# Antibody Fv mutants against an MmcQ-like protein

The antibody covered a surface of loops and strands on an MmcQ-like protein from Alphaproteobacteria, where basic side chains lay among aromatic and aliphatic ones. All structures and effects on binding described here came from computation, not experiment.

Target sequence: MDRDAVKTICEVLPGAEVSDPFGGGHDVWKVGGKIFAIVGAMDQGVSVKTADVDFAAMMIEAGDAIKAPYLHRSWVLLPWSAPDALIRDRIEISYDIIRGGLTKKARAALPPRG

Starting Fv: VH: QVQLQESGPGLVKPSETLSLTCTVSGFSLEDAELHWVRQAPGKGLEWLGVILLQDEKDYNTPFTSRLTISVDTSKNQFSLKLSSVTAADTAVYYCARNRLGEIDHWGQGTLVTVSS VL: EIVLTQSPDFQSVTPKEKVTITCRASQSVLNLLHWYQQKPDQSPKLLIKHGTTLVSGIPSRFSGSGSGTDFTLTINSLEAEDAATYYCQQMYELPLTFGQGTKLEIK

Predicted structure:
Amino acid sequence: MDRDAVKTICEVLPGAEVSDPFGGGHDVWKVGGKIFAIVGAMDQGVSVKTADVDFAAMMIEAGDAIKAPYLHRSWVLLPWSAPDALIRDRIEISYDIIRGGLTKKARAALPPRG
Amino acid sequence: QVQLQESGPGLVKPSETLSLTCTVSGFSLEDAELHWVRQAPGKGLEWLGVILLQDEKDYNTPFTSRLTISVDTSKNQFSLKLSSVTAADTAVYYCARNRLGEIDHWGQGTLVTVSS
Amino acid sequence: EIVLTQSPDFQSVTPKEKVTITCRASQSVLNLLHWYQQKPDQSPKLLIKHGTTLVSGIPSRFSGSGSGTDFTLTINSLEAEDAATYYCQQMYELPLTFGQGTKLEIK
Repeated sequence: MDRDAVKTICEVLPGAEVSDPFGGGHDVWKVGGKIFAIVGAMDQGVSVKTADVDFAAMMIEAGDAIKAPYLHRSWVLLPWSAPDALIRDRIEISYDIIRGGLTKKARAALPPRG
Repeated sequence: QVQLQESGPGLVKPSETLSLTCTVSGFSLEDAELHWVRQAPGKGLEWLGVILLQDEKDYNTPFTSRLTISVDTSKNQFSLKLSSVTAADTAVYYCARNRLGEIDHWGQGTLVTVSS
Repeated sequence: EIVLTQSPDFQSVTPKEKVTITCRASQSVLNLLHWYQQKPDQSPKLLIKHGTTLVSGIPSRFSGSGSGTDFTLTINSLEAEDAATYYCQQMYELPLTFGQGTKLEIK
């Protein structure tokens, strides 16, 4: 998995947008103005939101992910060496967590989830 | 153009609540993580807490029971409340902006003295 | 939490000399280590980001090196205006932590 493959996954998610608001070579993926995935400038993998701190800790302890630098403890970094199916699934889960946490008005302004 | 300015009382009595406000300009609060850091006189820098990009909050462990951080986007304000203060809370308090990986701007700081 | 240990705590230095300040992390912080300069009664000022990258507007006599656990700030040909306290800070995980500081005085 690489940055371009993550782009392919994220582009088809309804209302997903990418930017680099920090100018450092980051791909910051947002839905409804909220981040759901980041590919950092160091290009080590993709950071995604998990259900909670305990789930993130479990993934790290199991060796499936590492700590996402400078993000909340409920986020993990999936290194490019992680299985492609895991990375794809976790991006989509993160998208759904972030979309589900939007206000009803903000979510209604997005294309349907499908 | 980026500016951060702390304001609050210079003196707080022991056991009371310390309240500070950081007023920001030159950037959107939604595009930055905002931190509170303090420095006791003659001492090093101590990180207190953050509001992350997603309005998620995290506090340094010693402060989790006493510290509240909040934002008011309509006023461009980032605020701190620290309850039950003692002389050990005497410090210069800084607000600081993080743009995904580095703190690139600091306020000028405001001294808060905790004394009877 | 990640402990950052700076060395030395204090150094009195003659102008134009080379100064080296080290920062050791208790675990790897990758390259997410930053250096700040703080002059008396001023807020900290970012000098070096990500271990090695000189911030725009900072004089080229400042440089950073290292990654993982061992980091170095170097000041080539120290100037009087460099009298300050220097801090390393890790951005790898919360809580963010700072080194204890290195105070430089010019003699």

Residues are numbered sequentially along each chain, not by an antibody scheme. At the start, CDR-H2 faced target Lys34, Ile35, Lys49, His72 and Arg73, CDR-H3 lay around target Phe22, and the light chain met target Lys67, Pro69 and Tyr70. Each mutant was built on, and compared with, the best design so far, called the working design.

## Heavy-chain Gln54Ala and Lys57Ser

The Gln54Ala and Lys57Ser mutant's predicted affinity sank below that of the start. In CDR-H2, Gln54 had rested against target Lys34 and Ile35 and hydrogen-bonded to the Ile35 backbone, while Lys57 had only grazed target His72. Alanine's side chain cannot make that bond, but the mutant could not be placed reliably, and neither mutation could be blamed alone.

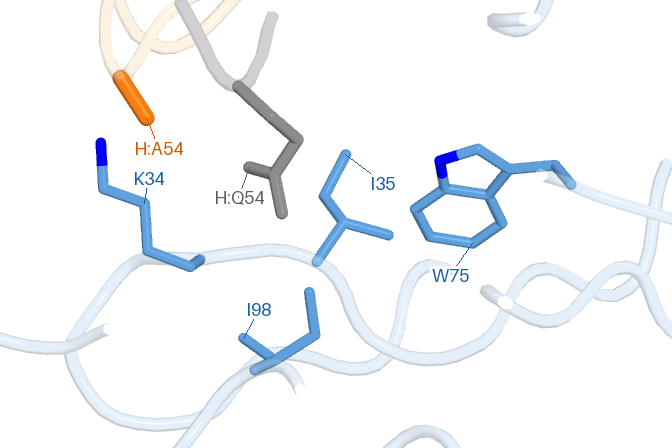
Heavy-chain Gln54Ala is laid onto the earlier pose near target Lys34 and Ile35, with the old side chain gray, the new one orange and the target blue. Dashes in these pictures mark polar contacts in a single prediction; a bond that most other predictions lack is treated as absent in the text.

## Heavy-chain Leu52Phe and Gln54Asn

For Leu52Phe with Gln54Asn, binding was expected to rise, and the pair entered the working design. Leu52 had contacted target His72, and the larger phenylalanine reached target Leu71 too. Asn54, a shorter amide, kept glutamine's packing and backbone hydrogen bond. The added ring contact was a plausible cause, although the mutations came together.

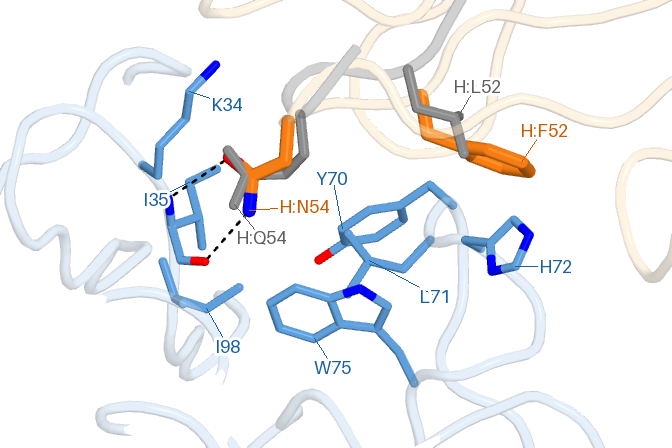
Heavy-chain Leu52Phe and Gln54Asn appear with target Lys34, Ile35, Leu71 and His72.

## Heavy-chain Glu56His

CDR-H2 was changed by Glu56His, and predicted binding was impaired. Glu56 had formed a salt bridge with target Lys49, leaned on target His72 and hydrogen-bonded to target Ser74 and Trp75. Histidine, usually uncharged, kept only the His72 contact. Nearby, heavy-chain Asn54 lost its packing against target Ile35, and heavy-chain Asp58 its salt bridge to target Arg73, suggesting that the disturbance spread along the loop.

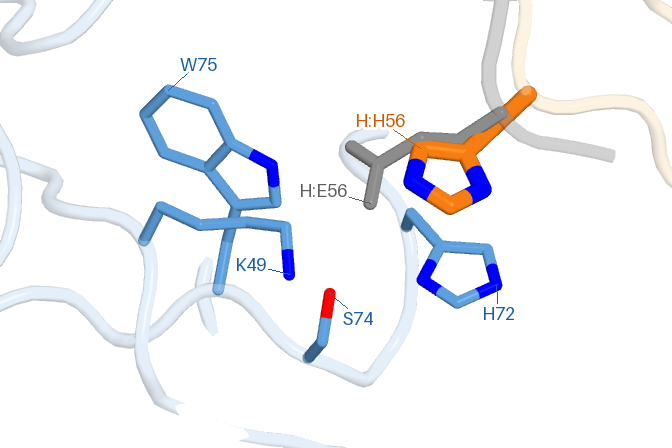
Heavy-chain Glu56His is shown among target Lys49, His72, Ser74 and Trp75.

## Heavy-chain Leu100Tyr

Next came Leu100Tyr, which worsened modelled binding. This CDR-H3 leucine had nestled among target Phe22, His26 and Tyr70. Tyrosine found no lasting contact, and the salt bridge from heavy-chain Asp55 to target Lys34 disappeared. The rigid ring was probably too large for the space.

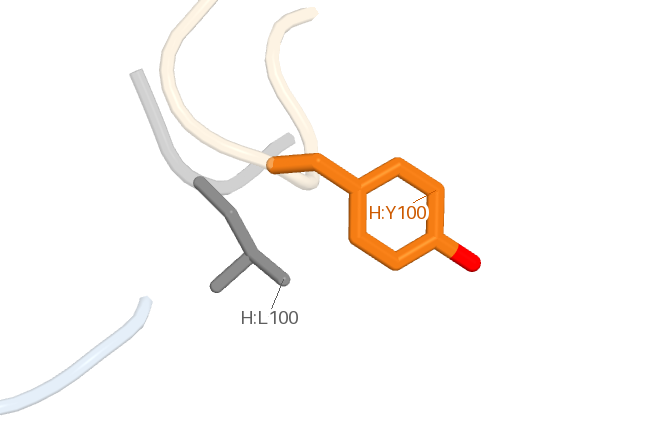
Heavy-chain Leu100Tyr is shown with the old binder laid onto the new pose and no target residue close enough to draw.

## Heavy-chain Arg99Leu

Under Arg99Leu, computed affinity held steady, and arginine stayed in the working design. Both side chains lay against target Phe22, so this CDR-H3 contact seemed to depend more on hydrocarbon surface than on charge.

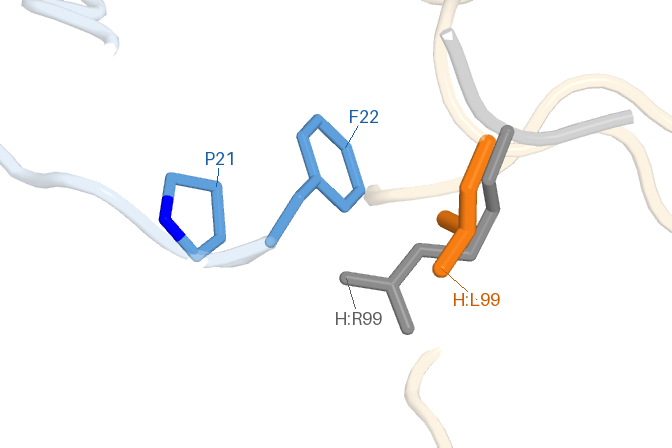
Heavy-chain Arg99Leu appears beside target Pro21 and Phe22.

## Heavy-chain Asp58Tyr

The prediction for Asp58Tyr was much worse binding. The CDR-H2 aspartate had formed a salt bridge with target Arg73, whereas tyrosine merely rested against it. New contacts, from heavy-chain Arg97 to target Phe22 and light-chain Asn31 to target Met42, apparently could not make up for the lost charge pair.

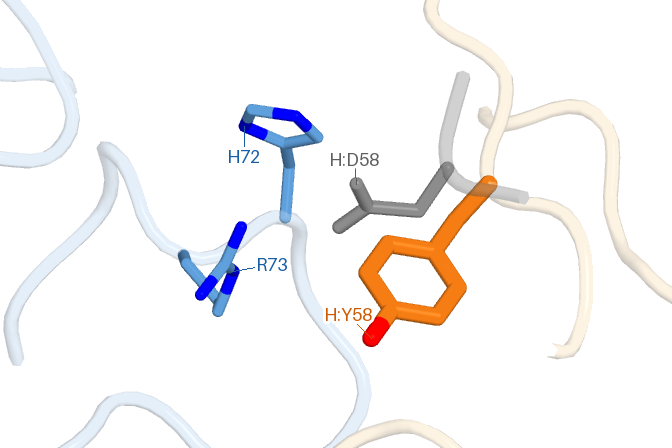
Heavy-chain Asp58Tyr is drawn with target His72 and Arg73.

## Heavy-chain Glu56Met

The Glu56Met mutant's predicted affinity dropped below that of the working design. Methionine still reached target Lys49 and His72, but made neither the salt bridge nor the hydrogen bonds. Together with the histidine mutant, this suggested that the site needed the carboxylate, and that filling the space was not enough.

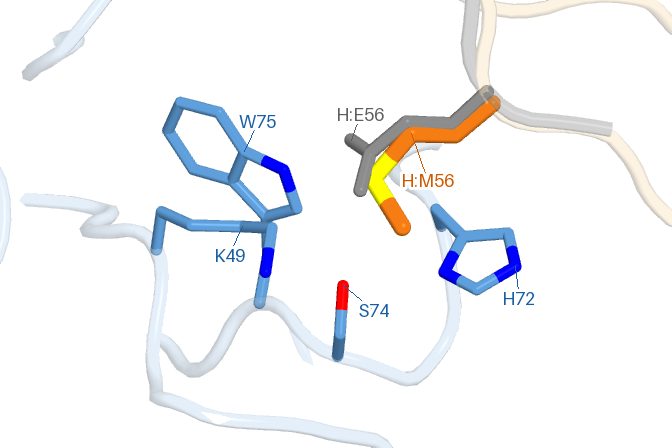
Heavy-chain Glu56Met appears with target Lys49, His72, Ser74 and Trp75.

## Heavy-chain Asn54Val

For Asn54Val, binding was expected to fall. Valine gave up asparagine's contacts with target Lys34 and Ile35, including the backbone hydrogen bond. Heavy-chain Asp31, Asp55 and Glu56 also lost their links to target Pro21, Lys34 and Trp75, respectively. A branched, nonpolar side chain probably could not anchor the loop as an amide did.

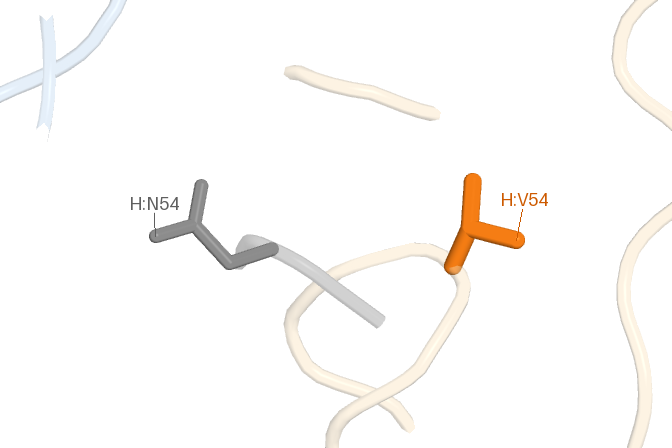
Heavy-chain Asn54Val is shown with the old binder laid onto the new pose and no target residue within drawing range.

## Light-chain Glu93Gln

CDR-L3 was changed by Glu93Gln, with no net effect on predicted binding, and glutamate was retained. Glutamate had lain against target Lys67, which the neutral glutamine only brushed. The contact seemed to contribute little.

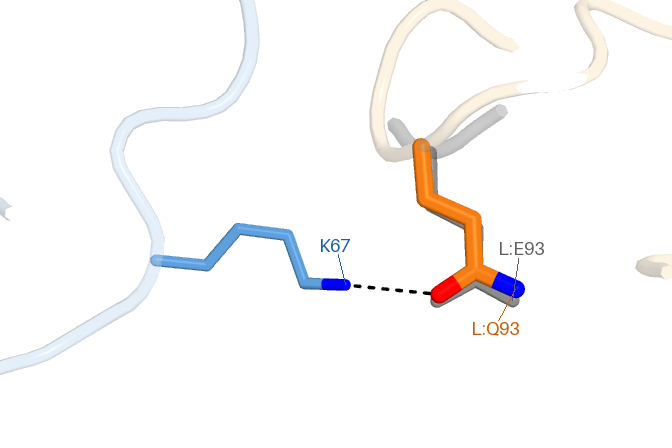
Light-chain Glu93Gln is drawn beside target Lys67.

## Heavy-chain Phe52Val

Phe52Val followed, and it worsened computed binding. The small valine kept the contact with target His72 but fell short of target Leu71. This supported the idea that a large ring helped by spanning both residues.

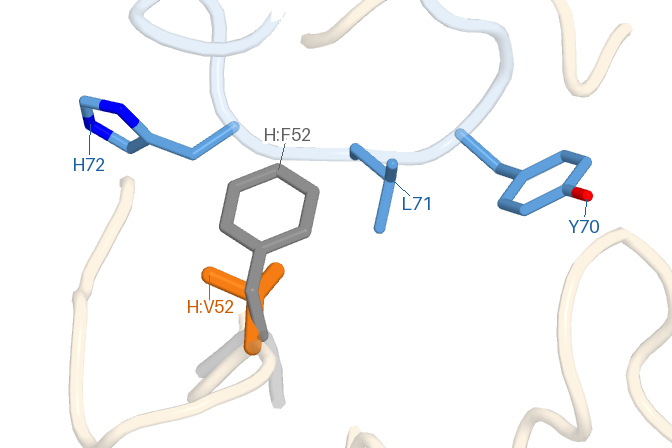
Heavy-chain Phe52Val appears with target Tyr70, Leu71 and His72.

## Heavy-chain Asp58Asn

Under Asp58Asn, predicted affinity went down. Asparagine, similar in shape but neutral, lost the salt bridge to target Arg73 and only skimmed target His72. Heavy-chain Glu56 also lost its hydrogen bond to target Ser74. New backbone hydrogen bonds, from heavy-chain Leu100 to target His26 and light-chain Tyr92 to target Tyr70, did not compensate. Both replacements of Asp58 therefore pointed to the value of its charge.

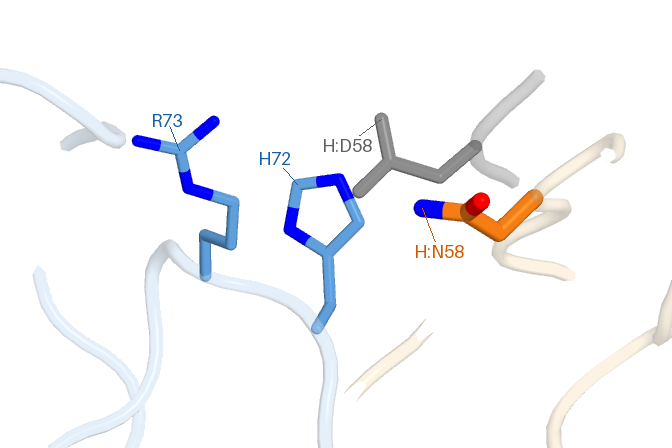
Heavy-chain Asp58Asn is shown near target His72 and Arg73.

## Light-chain Glu93Asp

The forecast for Glu93Asp was essentially unchanged binding, and the mutation was not adopted. The shorter acid still met target Lys67, so this position appeared to tolerate a change in length as well as in charge.

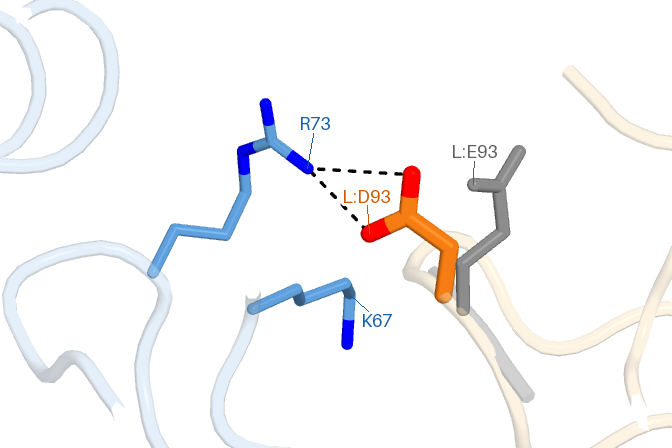
Light-chain Glu93Asp appears with target Lys67 and Arg73.

## Light-chain Leu96Tyr

The Leu96Tyr mutant's predicted affinity rose far above that of the working design, which it replaced. The CDR-L3 leucine had made no persistent target contact, and tyrosine itself only grazed target Tyr70. Around it, however, light-chain His34 and His50 gained hydrogen bonds to Tyr70, while heavy-chain Leu100 traded Tyr70 for target Ile38. The benefit was probably indirect, with the larger ring helping to seat the target tyrosine against the light chain.

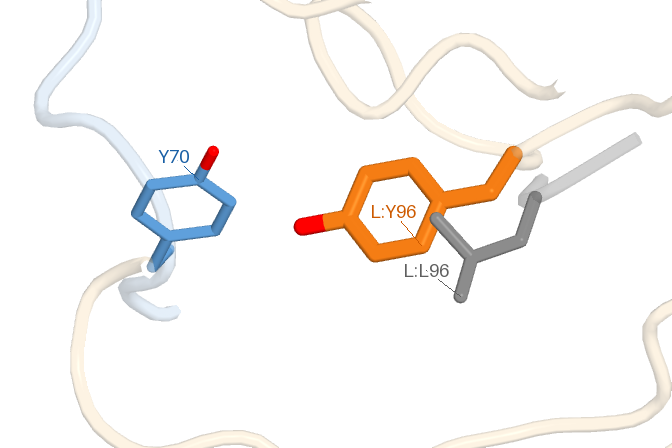
Light-chain Leu96Tyr is drawn with target Tyr70.

## Heavy-chain Glu102Pro

For Glu102Pro, binding was expected to strengthen, and the mutation was carried forward. The CDR-H3 glutamate had held no stable target contact, and proline touched target Tyr70 only lightly. Heavy-chain Leu100 gained contact with target Leu71, and light-chain Leu32 with target Pro69. Proline restricts the backbone and may have steadied a favorable loop shape.

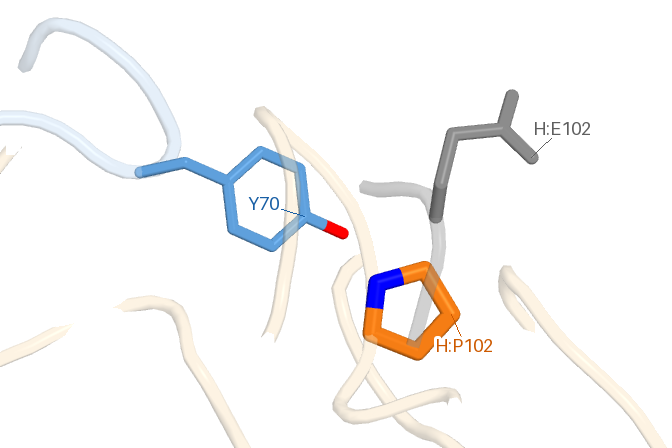
Heavy-chain Glu102Pro is shown near target Tyr70, with the old binder laid onto the new pose.

## Heavy-chain Pro102Tyr

The same position was changed by Pro102Tyr, and predicted binding was severely impaired. Tyrosine lost proline's light touch on target Tyr70 and found no steady partner. Heavy-chain Leu100 parted from target Ile38 and Leu71, and light-chain Leu32 from target Pro69, consistent with proline having supported the surrounding packing.

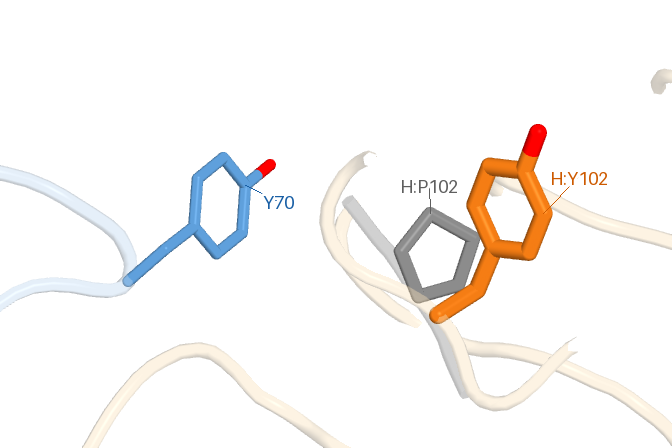
Heavy-chain Pro102Tyr appears with target Tyr70.

## The final design

The best design carried heavy-chain Leu52Phe, Gln54Asn and Glu102Pro with light-chain Leu96Tyr. It was predicted to bind far better than the start, and its interface was modelled with confidence.

Final Fv: VH: QVQLQESGPGLVKPSETLSLTCTVSGFSLEDAELHWVRQAPGKGLEWLGVIFLNDEKDYNTPFTSRLTISVDTSKNQFSLKLSSVTAADTAVYYCARNRLGPIDHWGQGTLVTVSS VL: EIVLTQSPDFQSVTPKEKVTITCRASQSVLNLLHWYQQKPDQSPKLLIKHGTTLVSGIPSRFSGSGSGTDFTLTINSLEAEDAATYYCQQMYELPYTFGQGTKLEIK

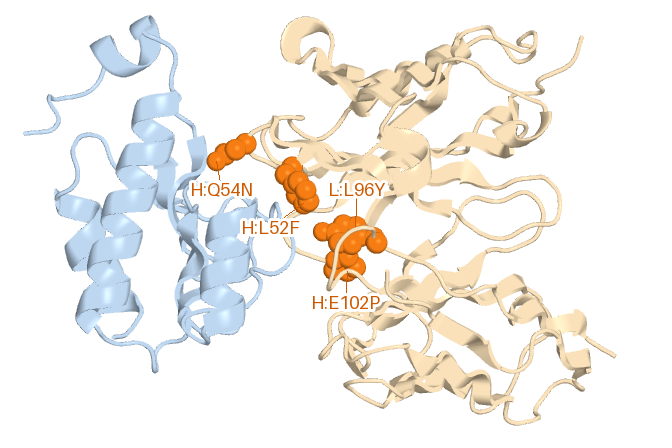
The whole final complex shows the target in pale blue and the binder in pale orange, with side chains that differ from the start as orange spheres.

## What the predictions favored

The predictions favored an acidic CDR-H2, with heavy-chain Asp55, Glu56 and Asp58 paired to target Lys34, Lys49 and Arg73. They also favored an amide at heavy-chain 54 for the target Ile35 backbone, phenylalanine at heavy-chain 52 across target Tyr70, Leu71 and His72, and leucine at heavy-chain 100 among target Phe22, His26, Ile38 and Leu71.

Near target Tyr70, light-chain Tyr96 and heavy-chain Pro102 were preferred despite little direct contact, probably because they organized their neighbors. Heavy-chain 99 tolerated leucine, and light-chain 93 glutamine or aspartate. The heavy-chain changes to avoid, by these predictions, were removing the charge at 56 or 58, placing valine at 52 or 54, and placing tyrosine at 58, 100 or 102.